# A nanobody against an HPt domain from Mesorhizobium

The starting design, a nanobody (VHH), lay across a mostly helical face of an HPt domain-containing protein from Mesorhizobium.

Target: MDVAQDALDKLLDLIGGDQDSLAELIESFLEESTLLVEQMRRAAESGDRSGLGRAAHTLKSSARDFGANQLSALCAAMEQSCRASMPGGAATEVELIADACDRVSGDLSSRLADLKRGGQPNEHRIGDTTT

Starting nanobody: QVQLQESGGGLVQAGGSLRLSCAGSGRTVSFPVMAWFRQAPGKEREFVSSIFSSGTYIVYRDSVKGRFTIARDNAANAVYLQMNSLKPEDTAVYYCAALGSGDYTTYWGQGTQVTVSS

Computed backbone of the complex, before any changes:
Amino acid sequence: MDVAQDALDKLLDLIGGDQDSLAELIESFLEESTLLVEQMRRAAESGDRSGLGRAAHTLKSSARDFGANQLSALCAAMEQSCRASMPGGAATEVELIADACDRVSGDLSSRLADLKRGGQPNEHRIGDTTT
Amino acid sequence: QVQLQESGGGLVQAGGSLRLSCAGSGRTVSFPVMAWFRQAPGKEREFVSSIFSSGTYIVYRDSVKGRFTIARDNAANAVYLQMNSLKPEDTAVYYCAALGSGDYTTYWGQGTQVTVSS
Repeated sequence: MDVAQDALDKLLDLIGGDQDSLAELIESFLEESTLLVEQMRRAAESGDRSGLGRAAHTLKSSARDFGANQLSALCAAMEQSCRASMPGGAATEVELIADACDRVSGDLSSRLADLKRGGQPNEHRIGDTTT
Repeated sequence: QVQLQESGGGLVQAGGSLRLSCAGSGRTVSFPVMAWFRQAPGKEREFVSSIFSSGTYIVYRDSVKGRFTIARDNAANAVYLQMNSLKPEDTAVYYCAALGSGDYTTYWGQGTQVTVSS
């Protein structure tokens, strides 16, 4: 697992146990992370050192907020490499980041599915009528 | 290593305002979440408000919405609680809490007393 579930539990506690708010936060991360990985790919292909570094910085911070420490560490290394020069293995390292992000997204999506079920009894739509 | 220090508590009349502050010393640890909790005598500690490092995601308990405003200063590792339209029911010890990145330790301050007289 790339996201520690006890880290998500502690996050939930510090937001007052508000499961809907945690779900919304996870949904925002899933959308943002997809966009950031695509930005990194384009920046690596075009030699855009500052764009690559900025996208890595943003994903580093968002991943750390969710306890995705491996993803955050990969992004931190990319950000640091971009300060000196365009990294020689940038496209390869972006794909390592993308792979880690996919694993994090899988973990968060599993938690999101659990949050949306809410542990509630199944509601049956007995009275669903056609007009 | 990480310590949270609250300030700004005191005695105020109902309808008044107070601003609480909490700063983290040892600023080598960032906090994804900072929060305020409170505990009245004979009651369990209860959530008041929280704010994420982005500053855009904020949660309030229902009973304080519209009266309390949380804000943070990431450069100072600090969180603030502006409390307006205070009621006697808001009387409590207010605690700062923060979640440490990397180790996921919850850090607690020592608390600051807020007393709202009628």

Numbering runs sequentially along each chain, without an antibody scheme. All structures and binding outcomes here were computed, with no measured affinities behind them.

The nanobody's V33, F37, F47, F52, V59 and L99 covered a hydrophobic patch formed by target L11, L14, I15 and L25. On one side, Y57 of CDR2 met target S21; on the other, Y104 of CDR3 reached target A7, K10, G67 and N69. Each mutant was built on and compared with the baseline, the best design up to that point.

## CDR2 and the hydrophobic patch

The CDR2 substitution S50->N was inferior to the starting design by the score. Serine had hydrogen-bonded to the backbone of target L14 while resting against I15. Asparagine kept only the I15 contact, and the nanobody's Y57 lost a hydrogen bond and packing at target S21 while gaining S28. The longer amide probably could not reproduce the hydroxyl's geometry.

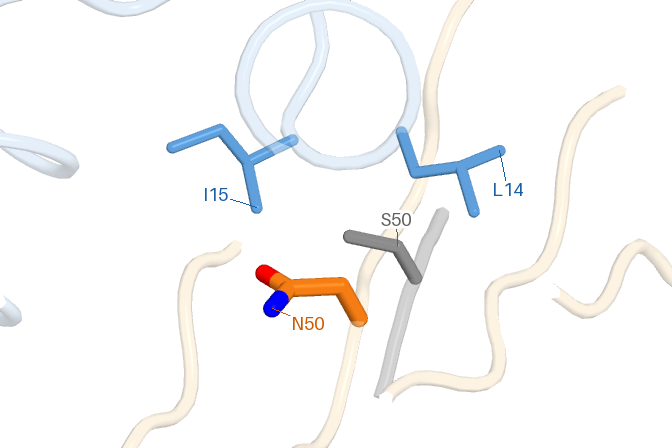
S50->N beside target L14 and I15, with the old side chain gray, the new one orange and target residues blue. In every panel, a dashed line is a polar contact in that particular model; a bond that most other predictions lack is treated as absent in the text.

A mutant combining P32->A in CDR1 with F52->I and G55->Q in CDR2 was predicted to bind more tightly and became the baseline. Alanine touched target D65, as proline had. Isoleucine retained only L25 of phenylalanine's target partners L11, I15 and L25, and neither residue at position 55 made a lasting contact. These contacts do not explain the gain, and no single substitution can be credited.

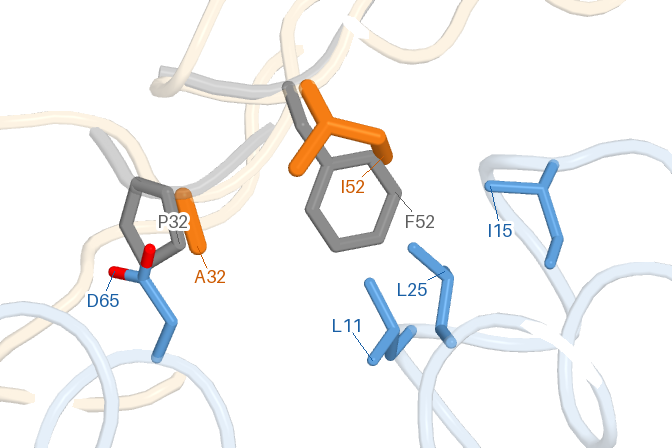
F52->I and P32->A with target L11, I15, L25 and D65.

## CDR3 and the neighboring loops

With L99->V, S101->R and Y104->V together in CDR3, the nanobody was far less likely to bind, by the model, and could not be placed reliably. In the baseline, L99 had lain against target K10 and L11, S101 had engaged R64 and D65, and Y104 had hydrogen-bonded to K10, R64, G67 and N69. Shortening two side chains may have removed support, and the arginine may have been repelled by target R64.

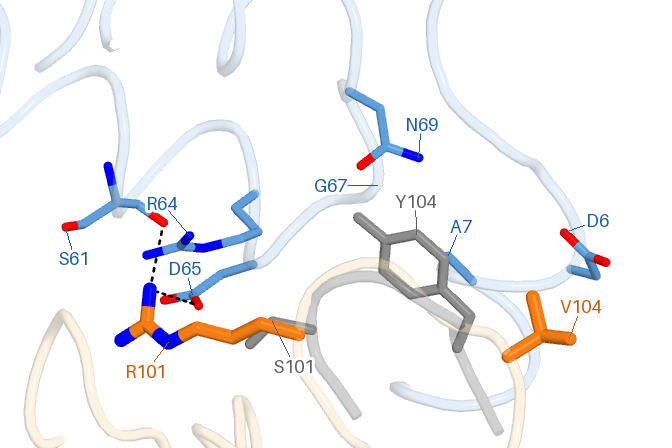
Y104->V and S101->R near target A7, R64, D65, G67 and N69.

Combining S30->N in CDR1 with S50->D and Y57->F in CDR2 gave a mutant far inferior by the score, with no dependable binding geometry. S30 had only grazed target R64. Aspartate, however, put a charge beside the hydrophobic patch, and phenylalanine lacked the hydroxyl that had bonded to target S21 and E24. Either could have been costly.

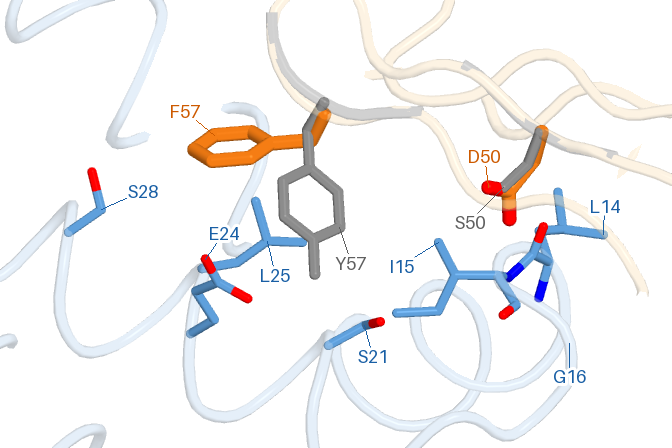
Y57->F and S50->D, laid onto the earlier design's pose, with target L14, I15, S21, E24 and L25.

The CDR3 set A98->G, L99->V and Y104->L was predicted to bind much more weakly. Position 98 still brushed target L14, while valine exchanged target L11 for L14. Leucine kept target A7 and the main-chain bond to K10 but lost tyrosine's bonds to R64, G67 and N69. The nanobody's S50 also lost its hydrogen bond, so the damage appeared to be spread across the interface.

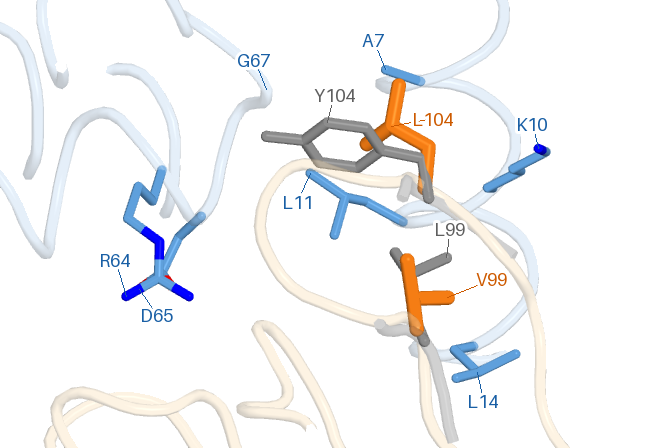
Y104->L and L99->V with target A7, K10, L11, L14, R64 and G67.

## Around target D65 and L14

S53->F in CDR2 made binding more likely, by the model, and was carried forward. Serine's hydrogen bond to target D65 disappeared, and phenylalanine found no consistent partner. Elsewhere, the nanobody's I52 gained target I15, and Y104 traded its bonds to target R64, G67 and N69 for packing and a backbone bond at D65. Any benefit was probably indirect.

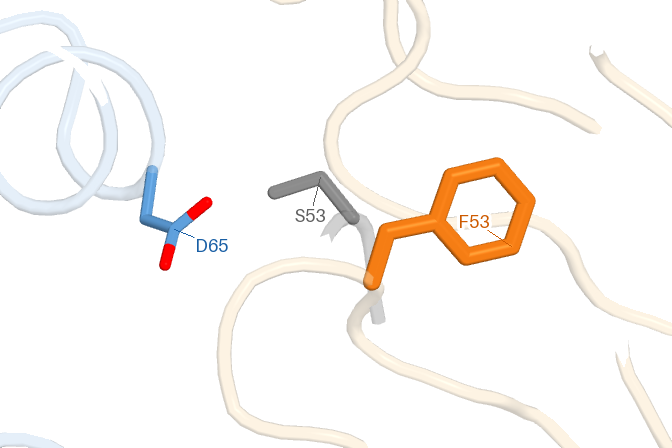
S53->F near target D65.

A97->F, at the base of CDR3, was far inferior to this baseline by the score. Alanine had made only marginal contact with target L14, and the mutant had no credible bound position. This side chain usually faces into the antibody fold, where a ring may have disturbed the loop's footing.

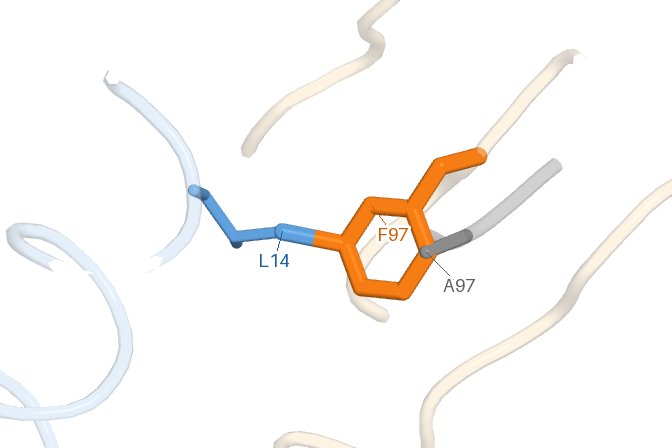
A97->F near target L14.

## The edges of the site

Y57->R in CDR2 left predicted binding essentially unchanged, and tyrosine was retained. It had hydrogen-bonded to target S21 and E24 and leaned on both, as well as L25. Arginine lost those bonds and L25 but formed a salt bridge with E24. The nanobody's F53 gained target L11, L25 and D65, while S54 lost its bond to D65. Gains and losses apparently balanced.

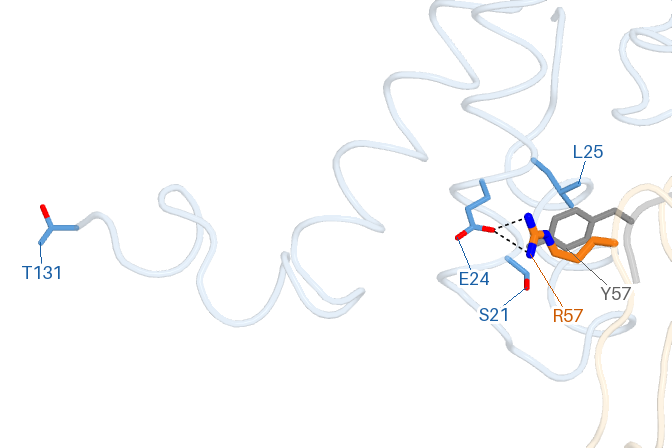
Y57->R with target S21, E24 and L25.

The CDR1 mutant A32->K was much less likely to bind, by the model. Alanine had skimmed target R64 and D65. Lysine lay against D65 and bonded to its backbone without forming a salt bridge, while the nanobody's Y104 lost packing on target D65 and F66. Since proline and alanine both fitted, a long, charged side chain may have crowded this spot near target R64.

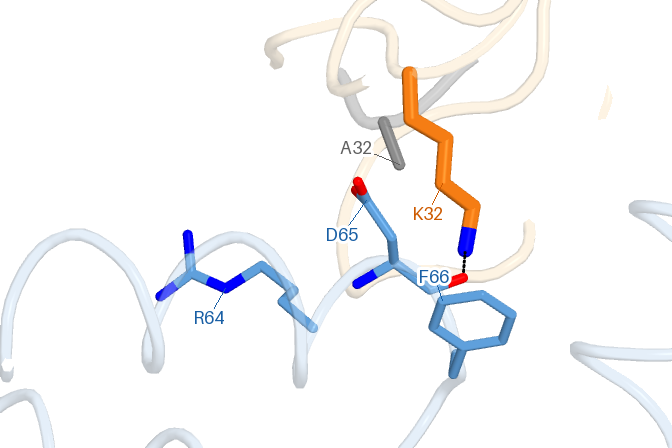
A32->K with target R64, D65 and F66.

## The central contacts and the CDR3 aromatic

Predicted binding was far weaker with S50->I in CDR2, and no trustworthy complex emerged. Isoleucine could not supply serine's hydrogen bond to the backbone of target L14, and it added branched bulk. Together with the asparagine result, this suggested a need for a small hydroxyl despite the greasy surroundings.

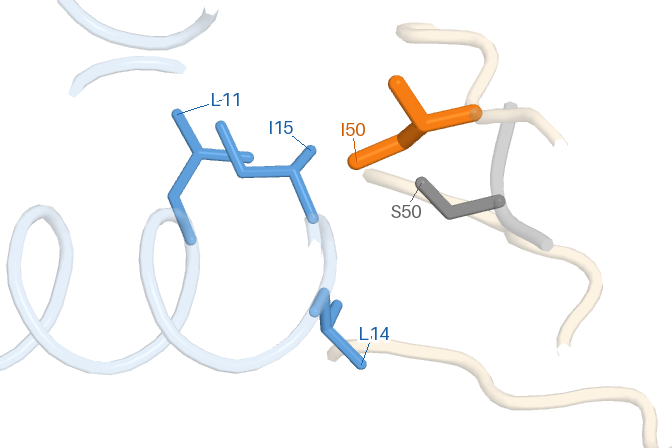
S50->I with target L11, L14 and I15.

By the score, Y104->K in CDR3 was inferior to the baseline. Lysine preserved the main-chain bond to target K10, touched A7 and G67, and bonded to the G67 backbone. It lost tyrosine's packing on target K10, D65 and F66 and the bond to D65. A flexible chain probably covered this surface less well than a flat ring.

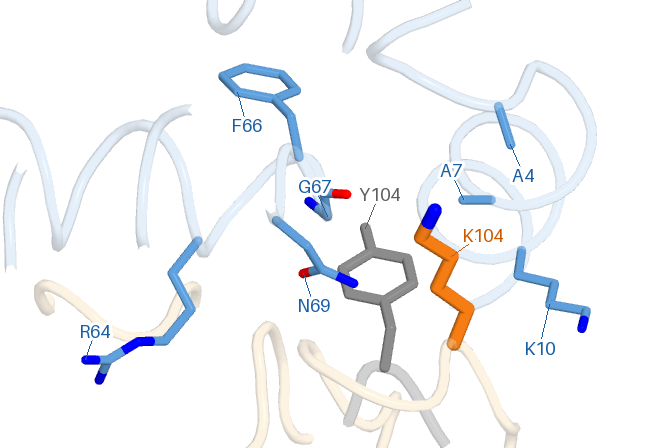
Y104->K with target A7, K10, F66 and G67.

L99->F, also in CDR3, made binding far less likely, by the model. Phenylalanine kept leucine's contact with target K10 and added L14. The nanobody's Y104 lost target D65 and F66 and bonded to N69 instead. The contacts alone do not account for so large a drop, although the rigid ring may have fitted poorly against the helix.

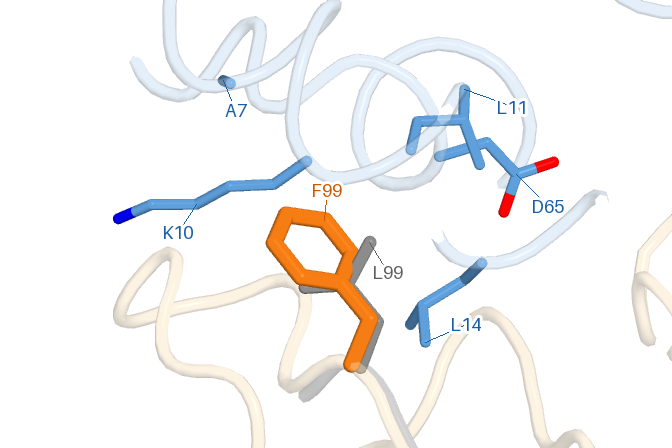
L99->F with target A7, K10, L11, L14 and D65.

The CDR2 substitution I52->K was predicted to weaken binding greatly. Isoleucine had touched target I15 and L25; lysine kept only L25, and the nanobody shifted on the target. Both phenylalanine and isoleucine had been accommodated here, so the likely cost was a charge on a hydrophobic surface.

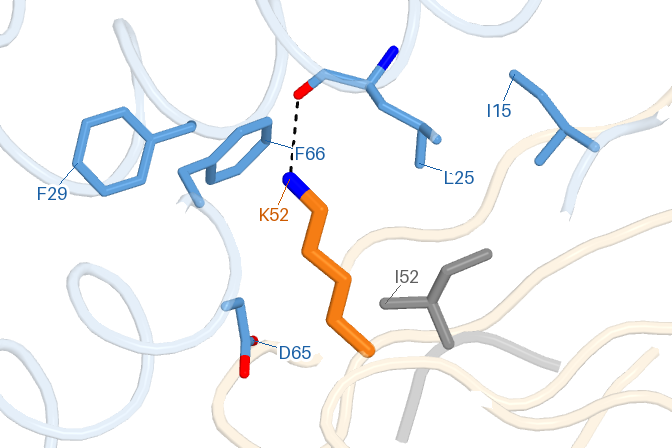
I52->K with target I15, L25, F29, D65 and F66.

Y104->W in CDR3 proved inferior by the score. Tryptophan retained target A7, D65, F66 and G67 and the main-chain bond to K10, but lost packing on K10 and the bond to the D65 backbone. Aromatic character alone seemed insufficient; tyrosine's size and hydroxyl probably both mattered.

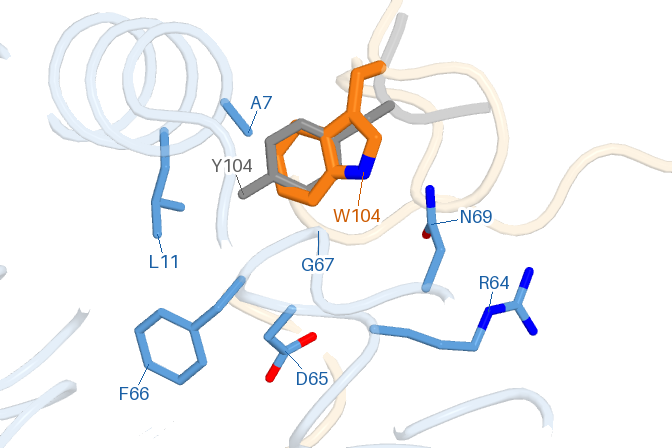
Y104->W with target A7, D65, F66 and G67.

## The flanks of CDR2

The mutant V59->Q was less likely to bind, by the model. Valine had rested on target I15 and D18, whereas glutamine left both and hydrogen-bonded to S21. The nanobody's Y57 lost its own bond to that residue, S50 lost its bond to target L14, and S101 lost packing on target R64. One new polar contact apparently could not repay these losses.

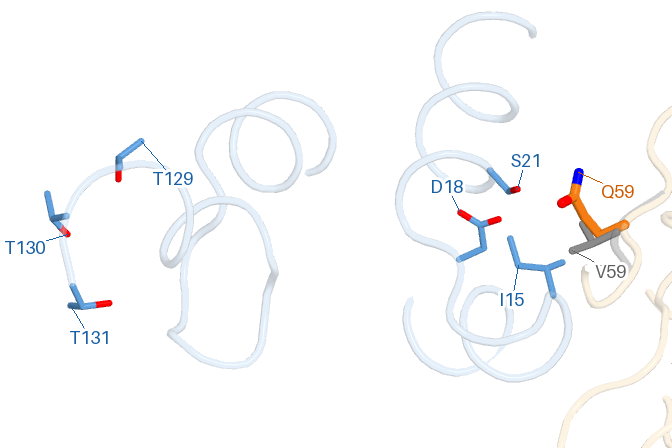
V59->Q with target I15, D18 and S21.

With S54->F, the nanobody was predicted to bind more tightly, and the substitution was kept. Serine had hydrogen-bonded to target D65. Phenylalanine instead settled among target S28, F29, E32, S62 and F66, probably burying more nonpolar surface beside two aromatic rings. The nanobody's S101 took up a bond to target D65, and V33 and S50 gained target L11 and I15, respectively, although Y104 lost its contacts with target D65 and F66.

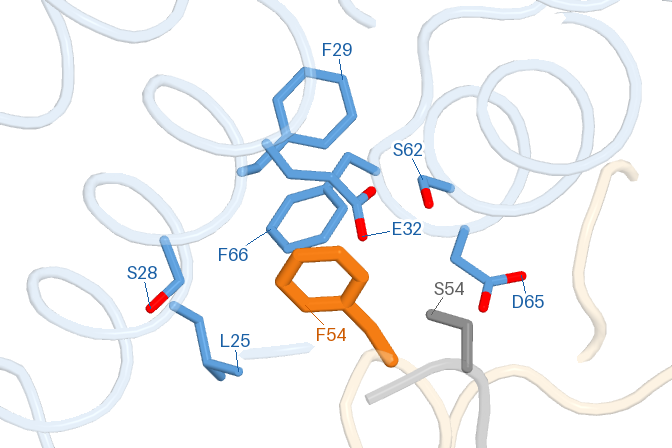
S54->F with target S28, F29, E32, S62, D65 and F66.

## What the target favors

The best design carried P32->A, F52->I, S53->F, S54->F and G55->Q. It was far superior to the starting design by the score, and its interface was modelled with confidence.

Final nanobody: QVQLQESGGGLVQAGGSLRLSCAGSGRTVSFAVMAWFRQAPGKEREFVSSIIFFQTYIVYRDSVKGRFTIARDNAANAVYLQMNSLKPEDTAVYYCAALGSGDYTTYWGQGTQVTVSS

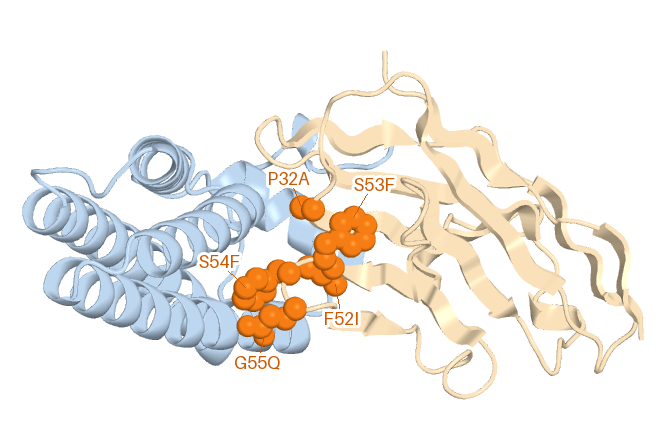
The final complex, with the target pale blue, the nanobody pale orange and side chains that differ from the start as orange spheres.

The predictions favored nonpolar cover for target L11, L14, I15 and L25, supplied by the nanobody's V33, F37, F47, I52, V59 and L99, with the small S50 bonding to the target L14 backbone. Phenylalanine at binder position 54 extended that cover to target F29 and F66; phenylalanine also suited position 53, for less clear reasons. Tyrosine was preferred at binder position 104, between target A7 and the loop around G67, while position 57 accepted tyrosine or arginine opposite target E24.

The predictions argued against lysine at binder positions 32 and 52, phenylalanine at 97 and 99, glutamine at 59, and every replacement tried for S50 or Y104. They favored a snug nonpolar fit over additional hydrogen bonds that came at the expense of neighboring contacts.